Shaping a nanobody against an Enterobacterales toxin

This site on a toxin from Enterobacterales mixes oily and aromatic side chains with charged ones across helices, strands and loops. A nanobody must cover the nonpolar surface while finding partners for the polar groups it shields from water.

Target sequence: MPRYKLTDDAREDLREIRKYSLKQFGSVVTREYLHGMQVGMQRLAENRQMGSDNTEELGIQGLWCFPYMSHTIYYLLAPHGITVVGVLHQSRLPNILRWRGR

Starting nanobody: QVQLVESGGALVQPGGSLRLSCAASGFTLSNSFMRWYRQAPGKEREWVAGILTYVDYTSYEDSVKGRFTISRDDARNTVYLQMNSLKPEDTAVYYCAKLEFGGGGNGYTYWGQGTQVTVSS

Co-folded model of the target and the binder:
């Protein structure tokens, strides 16, 4: 069964999203948003080409992205499915991903 | 530009049904966080139902569970609220909303103009 895994950096991205979402929208909205994102990541693990190959744009070999509402999920293809390396707001340039290397 | 236009509000008897529509423009509904809210006179606006369209995850406020159903039609870019077994307590202006997360830790909600639902005997 294909599955997703999160790097430590991606886990931190999710924690930051949770933190500011709780402050702005409260617990119900936050739980729904993050749950839907986890479901979305599992769908990507099962259909890895649903996203877009961003290798050329970022200079990171094999980096893919997929929009989830207000955020972009960045992931690498892996034998187990996908490895999520970042979850950044759609307005942010993903330069930080060059330094994560995971 | 995001626009949300509600329709379908009406006067109905208790026990009746209504279907509200929220026509969306300026974005594609298929990857959106959409909600219905309502506001009765003299009360704060309260959440009623929500849908995460990409994953079809739906949620409901306790007092409407089993009576209301949120759904969508991507081809028409429209969200619906089917309201059954209506009670006088459901009387309110119903608003469609799109939630947008901000990059700086802020959030923003796009609102429609609202549609009046009145449940009276």
């Amino acid at each position: 069964m294909p599955r997703y895994k999160l790097t430590d950096d991606a886990r931190e991205d999710l924690r930051e999203i949770r933190k500011y979402s709780l402050k702005q929208f409260g617990s119900v909205v936050t739980r729904e948003y993050l749950h839907g994102m986890q479901v979305g990541m599992q769908r990507l693990a099962e259909n890895r080409q649903m996203g877009s190959d961003n290798t050329e744009e970022l200079g990171i070999q094999g980096l893919w992205c997929f929009p989830y509402m207000s955020h972009t999920i960045y992931y690498l293809l892996a034998p187990h499915g996908i490895t999520v390396v970042g979850v950044l707001h759609q307005s942010r340039l993903p330069n930080i991903l060059r330094w994560r290397g995971r | 530009q995001v626009q949300l236009v509600e329709s379908g509000g009406a006067l109905v008897q208790p026990g009746g049904s209504l279907r509200l529509s929220c026509a969306a423009s300026g974005f594609t509904l298929s990857n959106s966080f959409m909600r219905w809210y309502r506001q009765a006179p003299g009360k704060e606006r309260e959440w009623v139902a929500g849908i995460l369209t990409y994953v079809d995850y739906t949620s409901y406020e306790d007092s409407v569970k089993g009576r209301f159903t949120i759904s969508r039609d991507d081809a028409r870019n429209t969200v619906y609220l089917q309201m059954n077994s209506l009670k006088p307590e459901d009387t309110a202006v119903y608003y469609c909303a799109k939630l947008e997360f901000g990059g700086g830790g802020n959030g923003y909600t796009y609102w429609g103009q609202g549609t009046q639902v009145t449940v009276s005997s």

All structures and binding effects here come from computation, not laboratory measurement. Numbering runs sequentially along each chain. Substitutions are always in the binder, and the residues they touch are the target's. Each variant builds on the current lead, initially the starting nanobody.

The first variant changes L to I at position 52, in CDR2, and G to S at position 103, in CDR3. The leucine touches E32 and M69, and the glycine backbone hydrogen-bonds to H89. The predicted interaction is stronger, and both substitutions stay. I52 adds Y68, while S103 rests against H89 without that bond. Either could improve the fit.

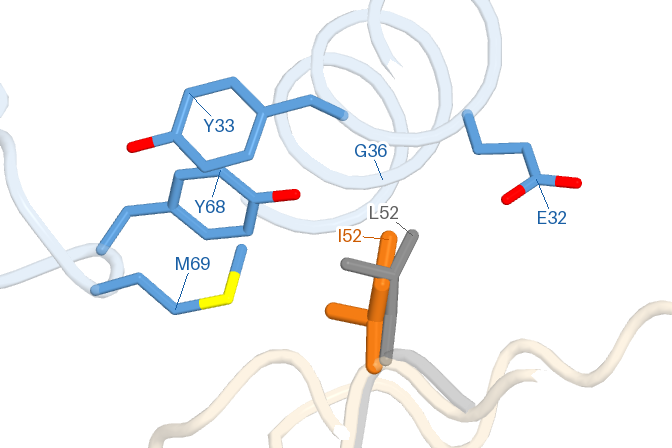
L to I at position 52, with the old side chain gray, the new one orange, and target residues including E32, Y68 and M69 blue. Throughout, dashed lines are the polar contacts of just the one model drawn; the description keeps to bonds found in a majority of the models.

If N to I is introduced at position 106, where CDR3 grazes Q24, binding is expected to suffer, so the lead stands. Isoleucine also only grazes Q24, while contacts elsewhere with target V29, M50 and M69 disappear, suggesting an indirect effect.

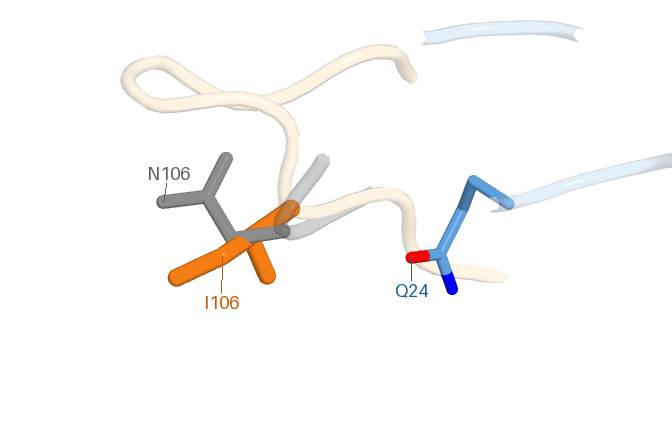
N to I at position 106, beside target Q24.

The binder next changes R to L at position 35, in CDR1, and F to V at position 101, in CDR3. The arginine forms a salt bridge with E32, and the phenylalanine sits among S21, F25, V29 and Y33. Modelled binding declines, and the pair is dropped. L35 has no lasting contact, and V101 loses S21 and V29. Lost charge and lost bulk may both matter.

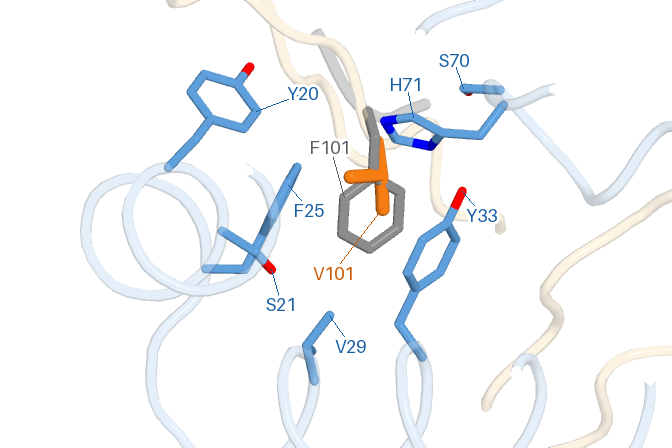
F to V at position 101, among target S21, F25, V29 and Y33.

According to the prediction, R to K at position 35, the partner of target E32, makes the binder far worse at holding the target. No reliable bound arrangement emerges, and arginine stays. Lysine keeps the charge, so arginine's reach and broad hydrogen-bonding end probably matter.

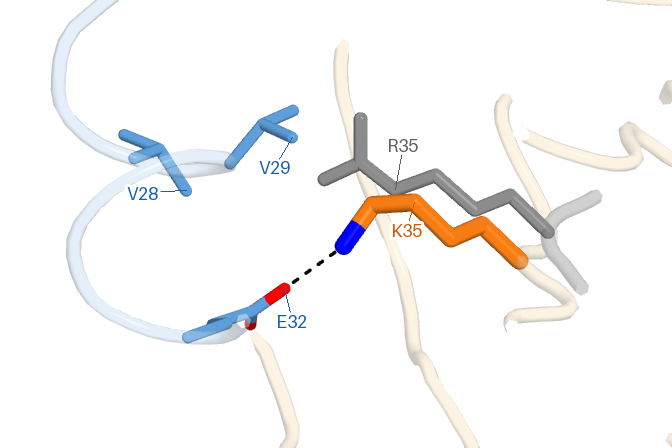
R to K at position 35, near target V28, V29 and E32.

Another variant combines Y to M at position 54, V to L at position 55 and G to A at position 107. In CDR2, the tyrosine touches M50 and F66, and the valine V39 and R43; the CDR3 glycine skims Q24 and F25. The computed interaction is weaker, and the lead stands. M54 meets F66 and P67, L55 reaches G36, G40 and Y68, and A107 settles against Q24 and F25. These contacts do not single out a cause.

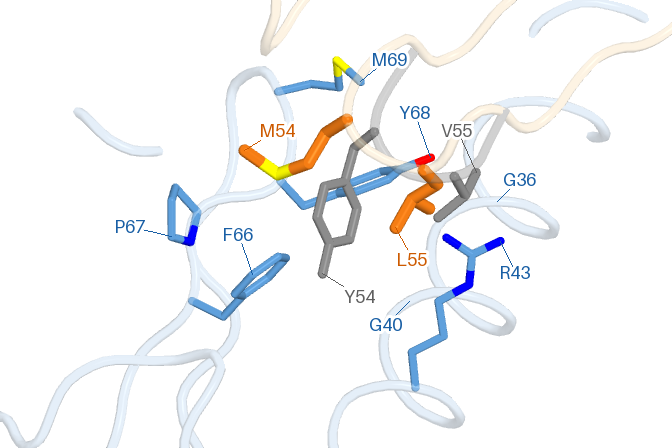
V to L at position 55 and Y to M at position 54, near target R43, F66 and Y68.

Now take V to H at position 55, against V39 and R43, with G to T at position 102, whose backbone bonds to Q24. Predicted binding falls sharply, no dependable complex forms, and neither is kept. Histidine may crowd the helix, or threonine may restrict the loop.

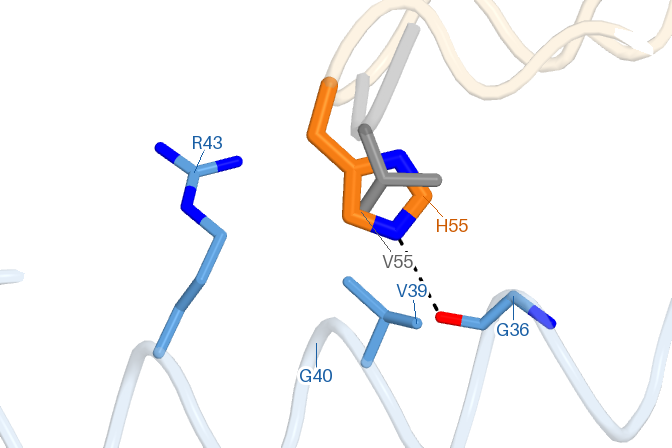
V to H at position 55, near target V39 and R43.

The binder changes S to A at position 32, Y to F at position 54 and T to V at position 109. The serine brushes M69, the tyrosine contacts M50 and F66, and the threonine brushes F25. Modelled binding improves, making this the current lead. F54 trades M50 for Y68 and keeps a backbone bond to R43, while the others remain marginal. Each substitution removes a hydroxyl, which may ease burial.

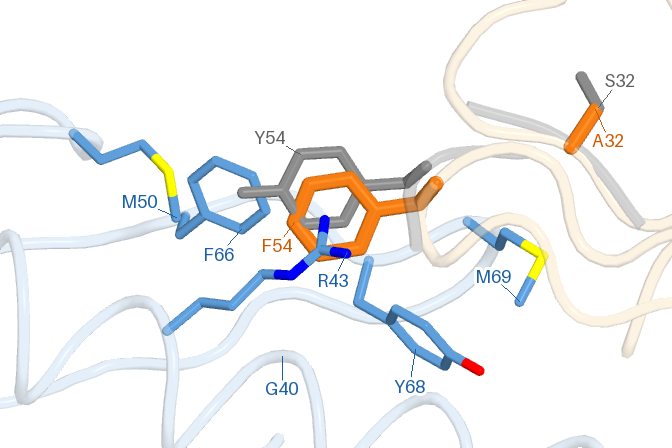
Y to F at position 54 and S to A at position 32, near target F66, Y68 and M69.

On this lead, N to I at position 106, still grazing Q24, is predicted to leave a far poorer grip and is discarded. Isoleucine gains nothing, and binder E100 and G102 lose hydrogen bonds to S70 and Q24, respectively. Asparagine may support the loop's shape.

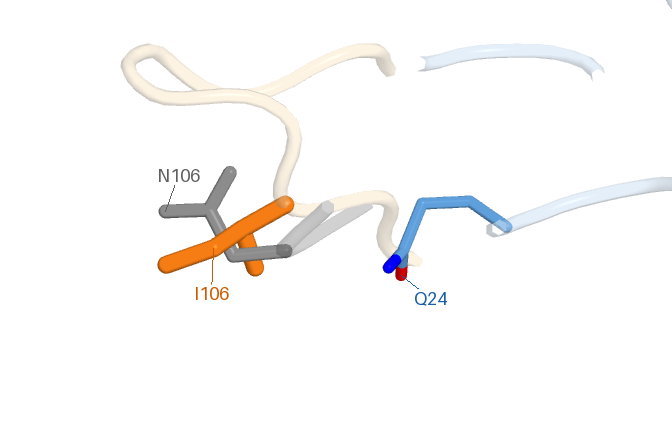
N to I at position 106, with target Q24.

Three CDR3 substitutions come together: G to A at position 102, G to S at position 104 and G to A at position 105. The first two glycines bond to Q24 through their backbones, and the third skims Y20, K23 and Q24. The predicted interaction weakens, so the glycines stay. Both bonds survive and A105 meets K23, so the cost may lie in backbone strain.

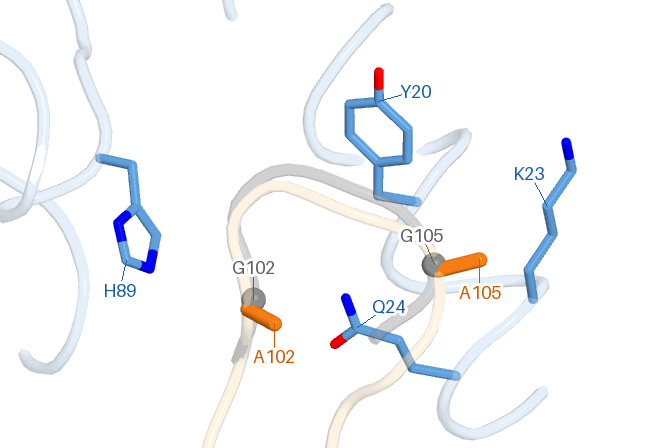
G to A at positions 102 and 105, near target K23, Q24 and H89.

If F to V is introduced at position 54, where the ring contacts F66 and Y68, binding is expected to improve. Valine joins the lead. It keeps both contacts and adds M69, though the backbone bond to R43 goes. A compact side chain may let CDR2 settle more snugly.

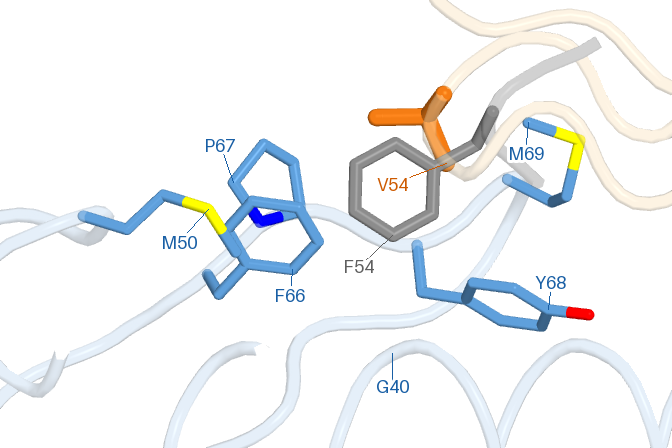
F to V at position 54, beside target F66, Y68 and M69.

The binder then changes Y to V at position 57, whose CDR2 ring lies along E32, H35, G36 and V39. Computed binding is enhanced, and valine is carried forward. It touches only V39, so contacts alone do not explain the gain. Perhaps the ring fits awkwardly against this helix.

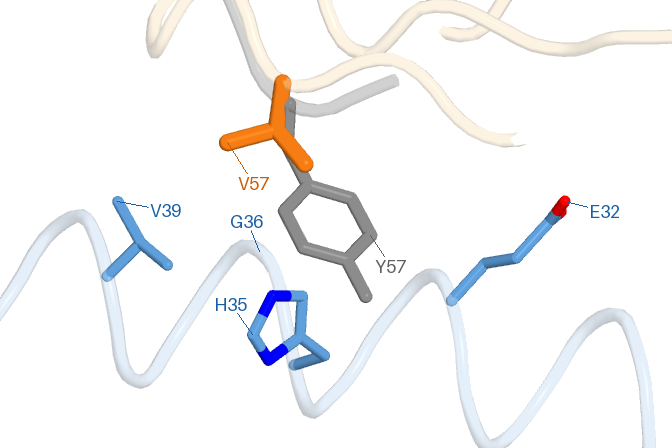
Y to V at position 57, along target E32, H35, G36 and V39.

Next come N to L at position 31, I to W at position 52 and G to S at position 105. The asparagine bonds to M69's backbone, the isoleucine touches Y68 and M69, and the glycine skims Y20 and Q24. The predicted hold is far worse, with no trustworthy placement, and the lead stands. Leucine's side chain cannot hydrogen-bond, and tryptophan may be too large, but neither effect is isolated.

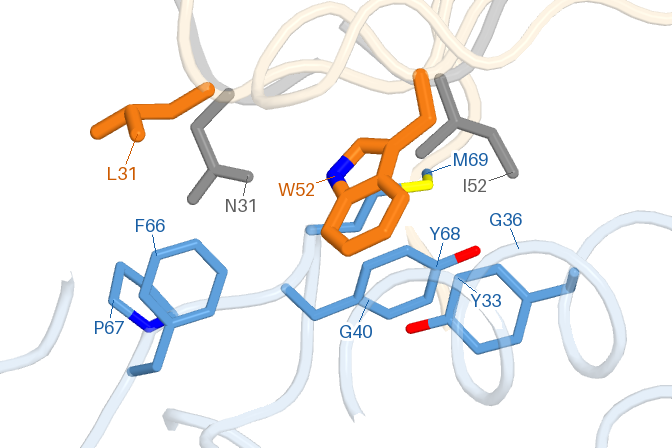
I to W at position 52 and N to L at position 31, near target Y68 and M69.

A further variant combines T to Y at position 53, L to N at position 99 and F to W at position 101. The threonine brushes M69, the leucine covers F25 and V29, and the phenylalanine nestles among Y20, F25, Y33 and H71. The modelled interaction is much weaker, and none is kept. W101 retains those neighbors and bonds to S21, but Y53 finds no stable partner and N99 loses V29. Polar asparagine on an oily patch is one plausible cost.

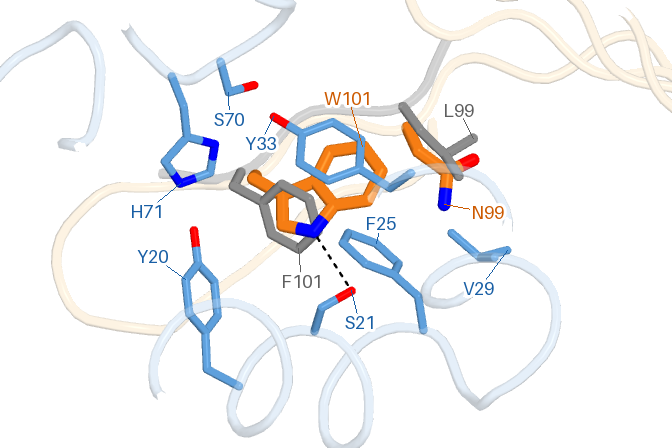
F to W at position 101 and L to N at position 99, near target S21, F25, V29 and Y33.

Consider N to I at position 31, V to L at position 54 and E to L at position 100. The asparagine bonds to M69, the valine touches F66, Y68 and M69, and the glutamate skims F25 and S70. Binding is expected to suffer greatly, leaving the lead unchanged. L54 keeps those neighbors and L100 stays peripheral, but I31 loses the hydrogen bond and most of its contact, which may contribute.

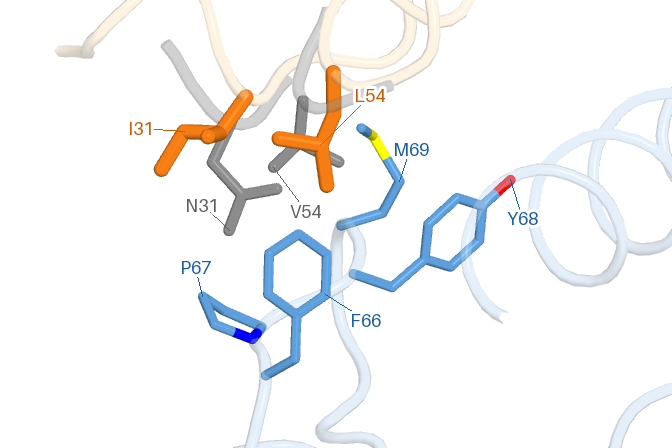
V to L at position 54 and N to I at position 31, beside target F66, Y68 and M69.

The binder changes A to S at position 32, at the edge of target M69. Predicted binding is about the same, and alanine stays. Serine is equally marginal, suggesting that this position contributes little to the earlier three-part gain.

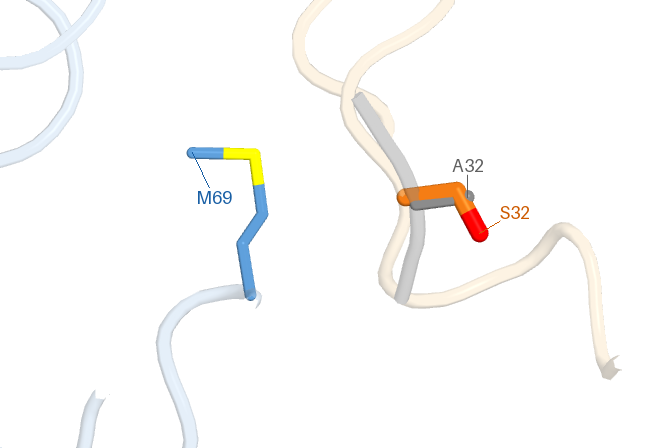
A to S at position 32, beside target M69.

Another pair is S to I at position 103 and G to T at position 107, whose backbones bond to H89 and Q24, respectively. The prediction is a poorer hold, and neither is kept. I103 contacts H89 and S91, and T107 contacts Q24 and F25, but both bonds vanish. The added packing apparently does not compensate.

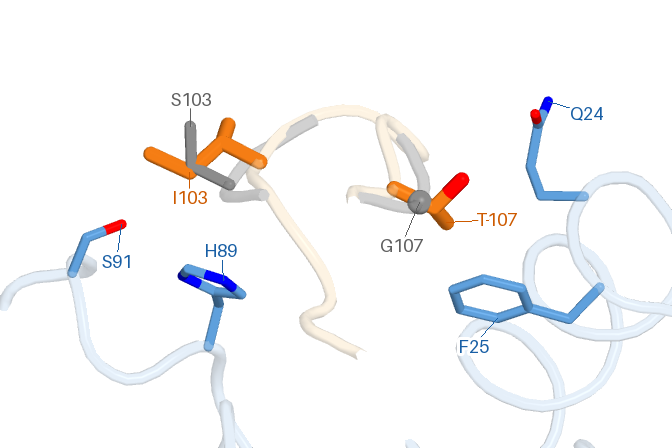
S to I at position 103 and G to T at position 107, near target Q24, F25, H89 and S91.

The best design overall carries A32, I52, V54, V57, S103 and V109. It is predicted to bind far better than the start, with a confidently modelled interface.

Final sequence: QVQLVESGGALVQPGGSLRLSCAASGFTLSNAFMRWYRQAPGKEREWVAGIITVVDVTSYEDSVKGRFTISRDDARNTVYLQMNSLKPEDTAVYYCAKLEFGSGGNGYVYWGQGTQVTVSS

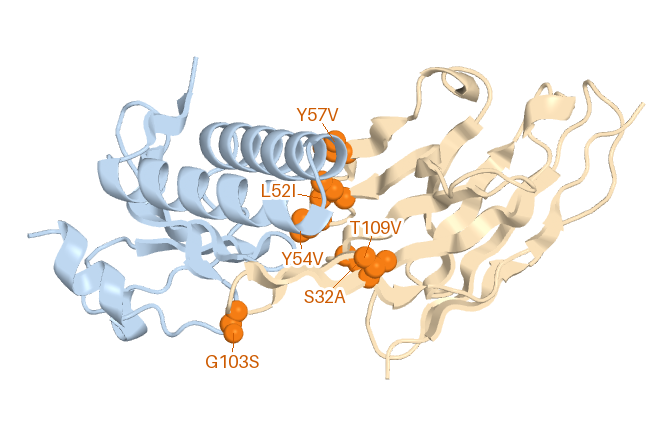
The final complex, with the target pale blue, the binder pale orange and side chains that differ from the start as orange spheres.

For this target, the predictions favor binder R35 paired with target E32, and binder L99 and F101 covering the nonpolar surface around target F25. They favor compact, branched side chains in CDR2: I52 and V54 against target Y68 and M69, V55 beside them, and V57 against target V39. They also favor binder N31 bonding to the target backbone, and a glycine-rich CDR3 whose backbone reaches target Q24 and H89.

Single substitutions support valine at positions 54 and 57, and argue against lysine at 35 and isoleucine at 106. Less certainly, because the substitutions come in groups, the predictions discourage extra bulk at 52, 55 and the CDR3 glycines, nonpolar residues at 31, polar ones at 99, and replacing F101.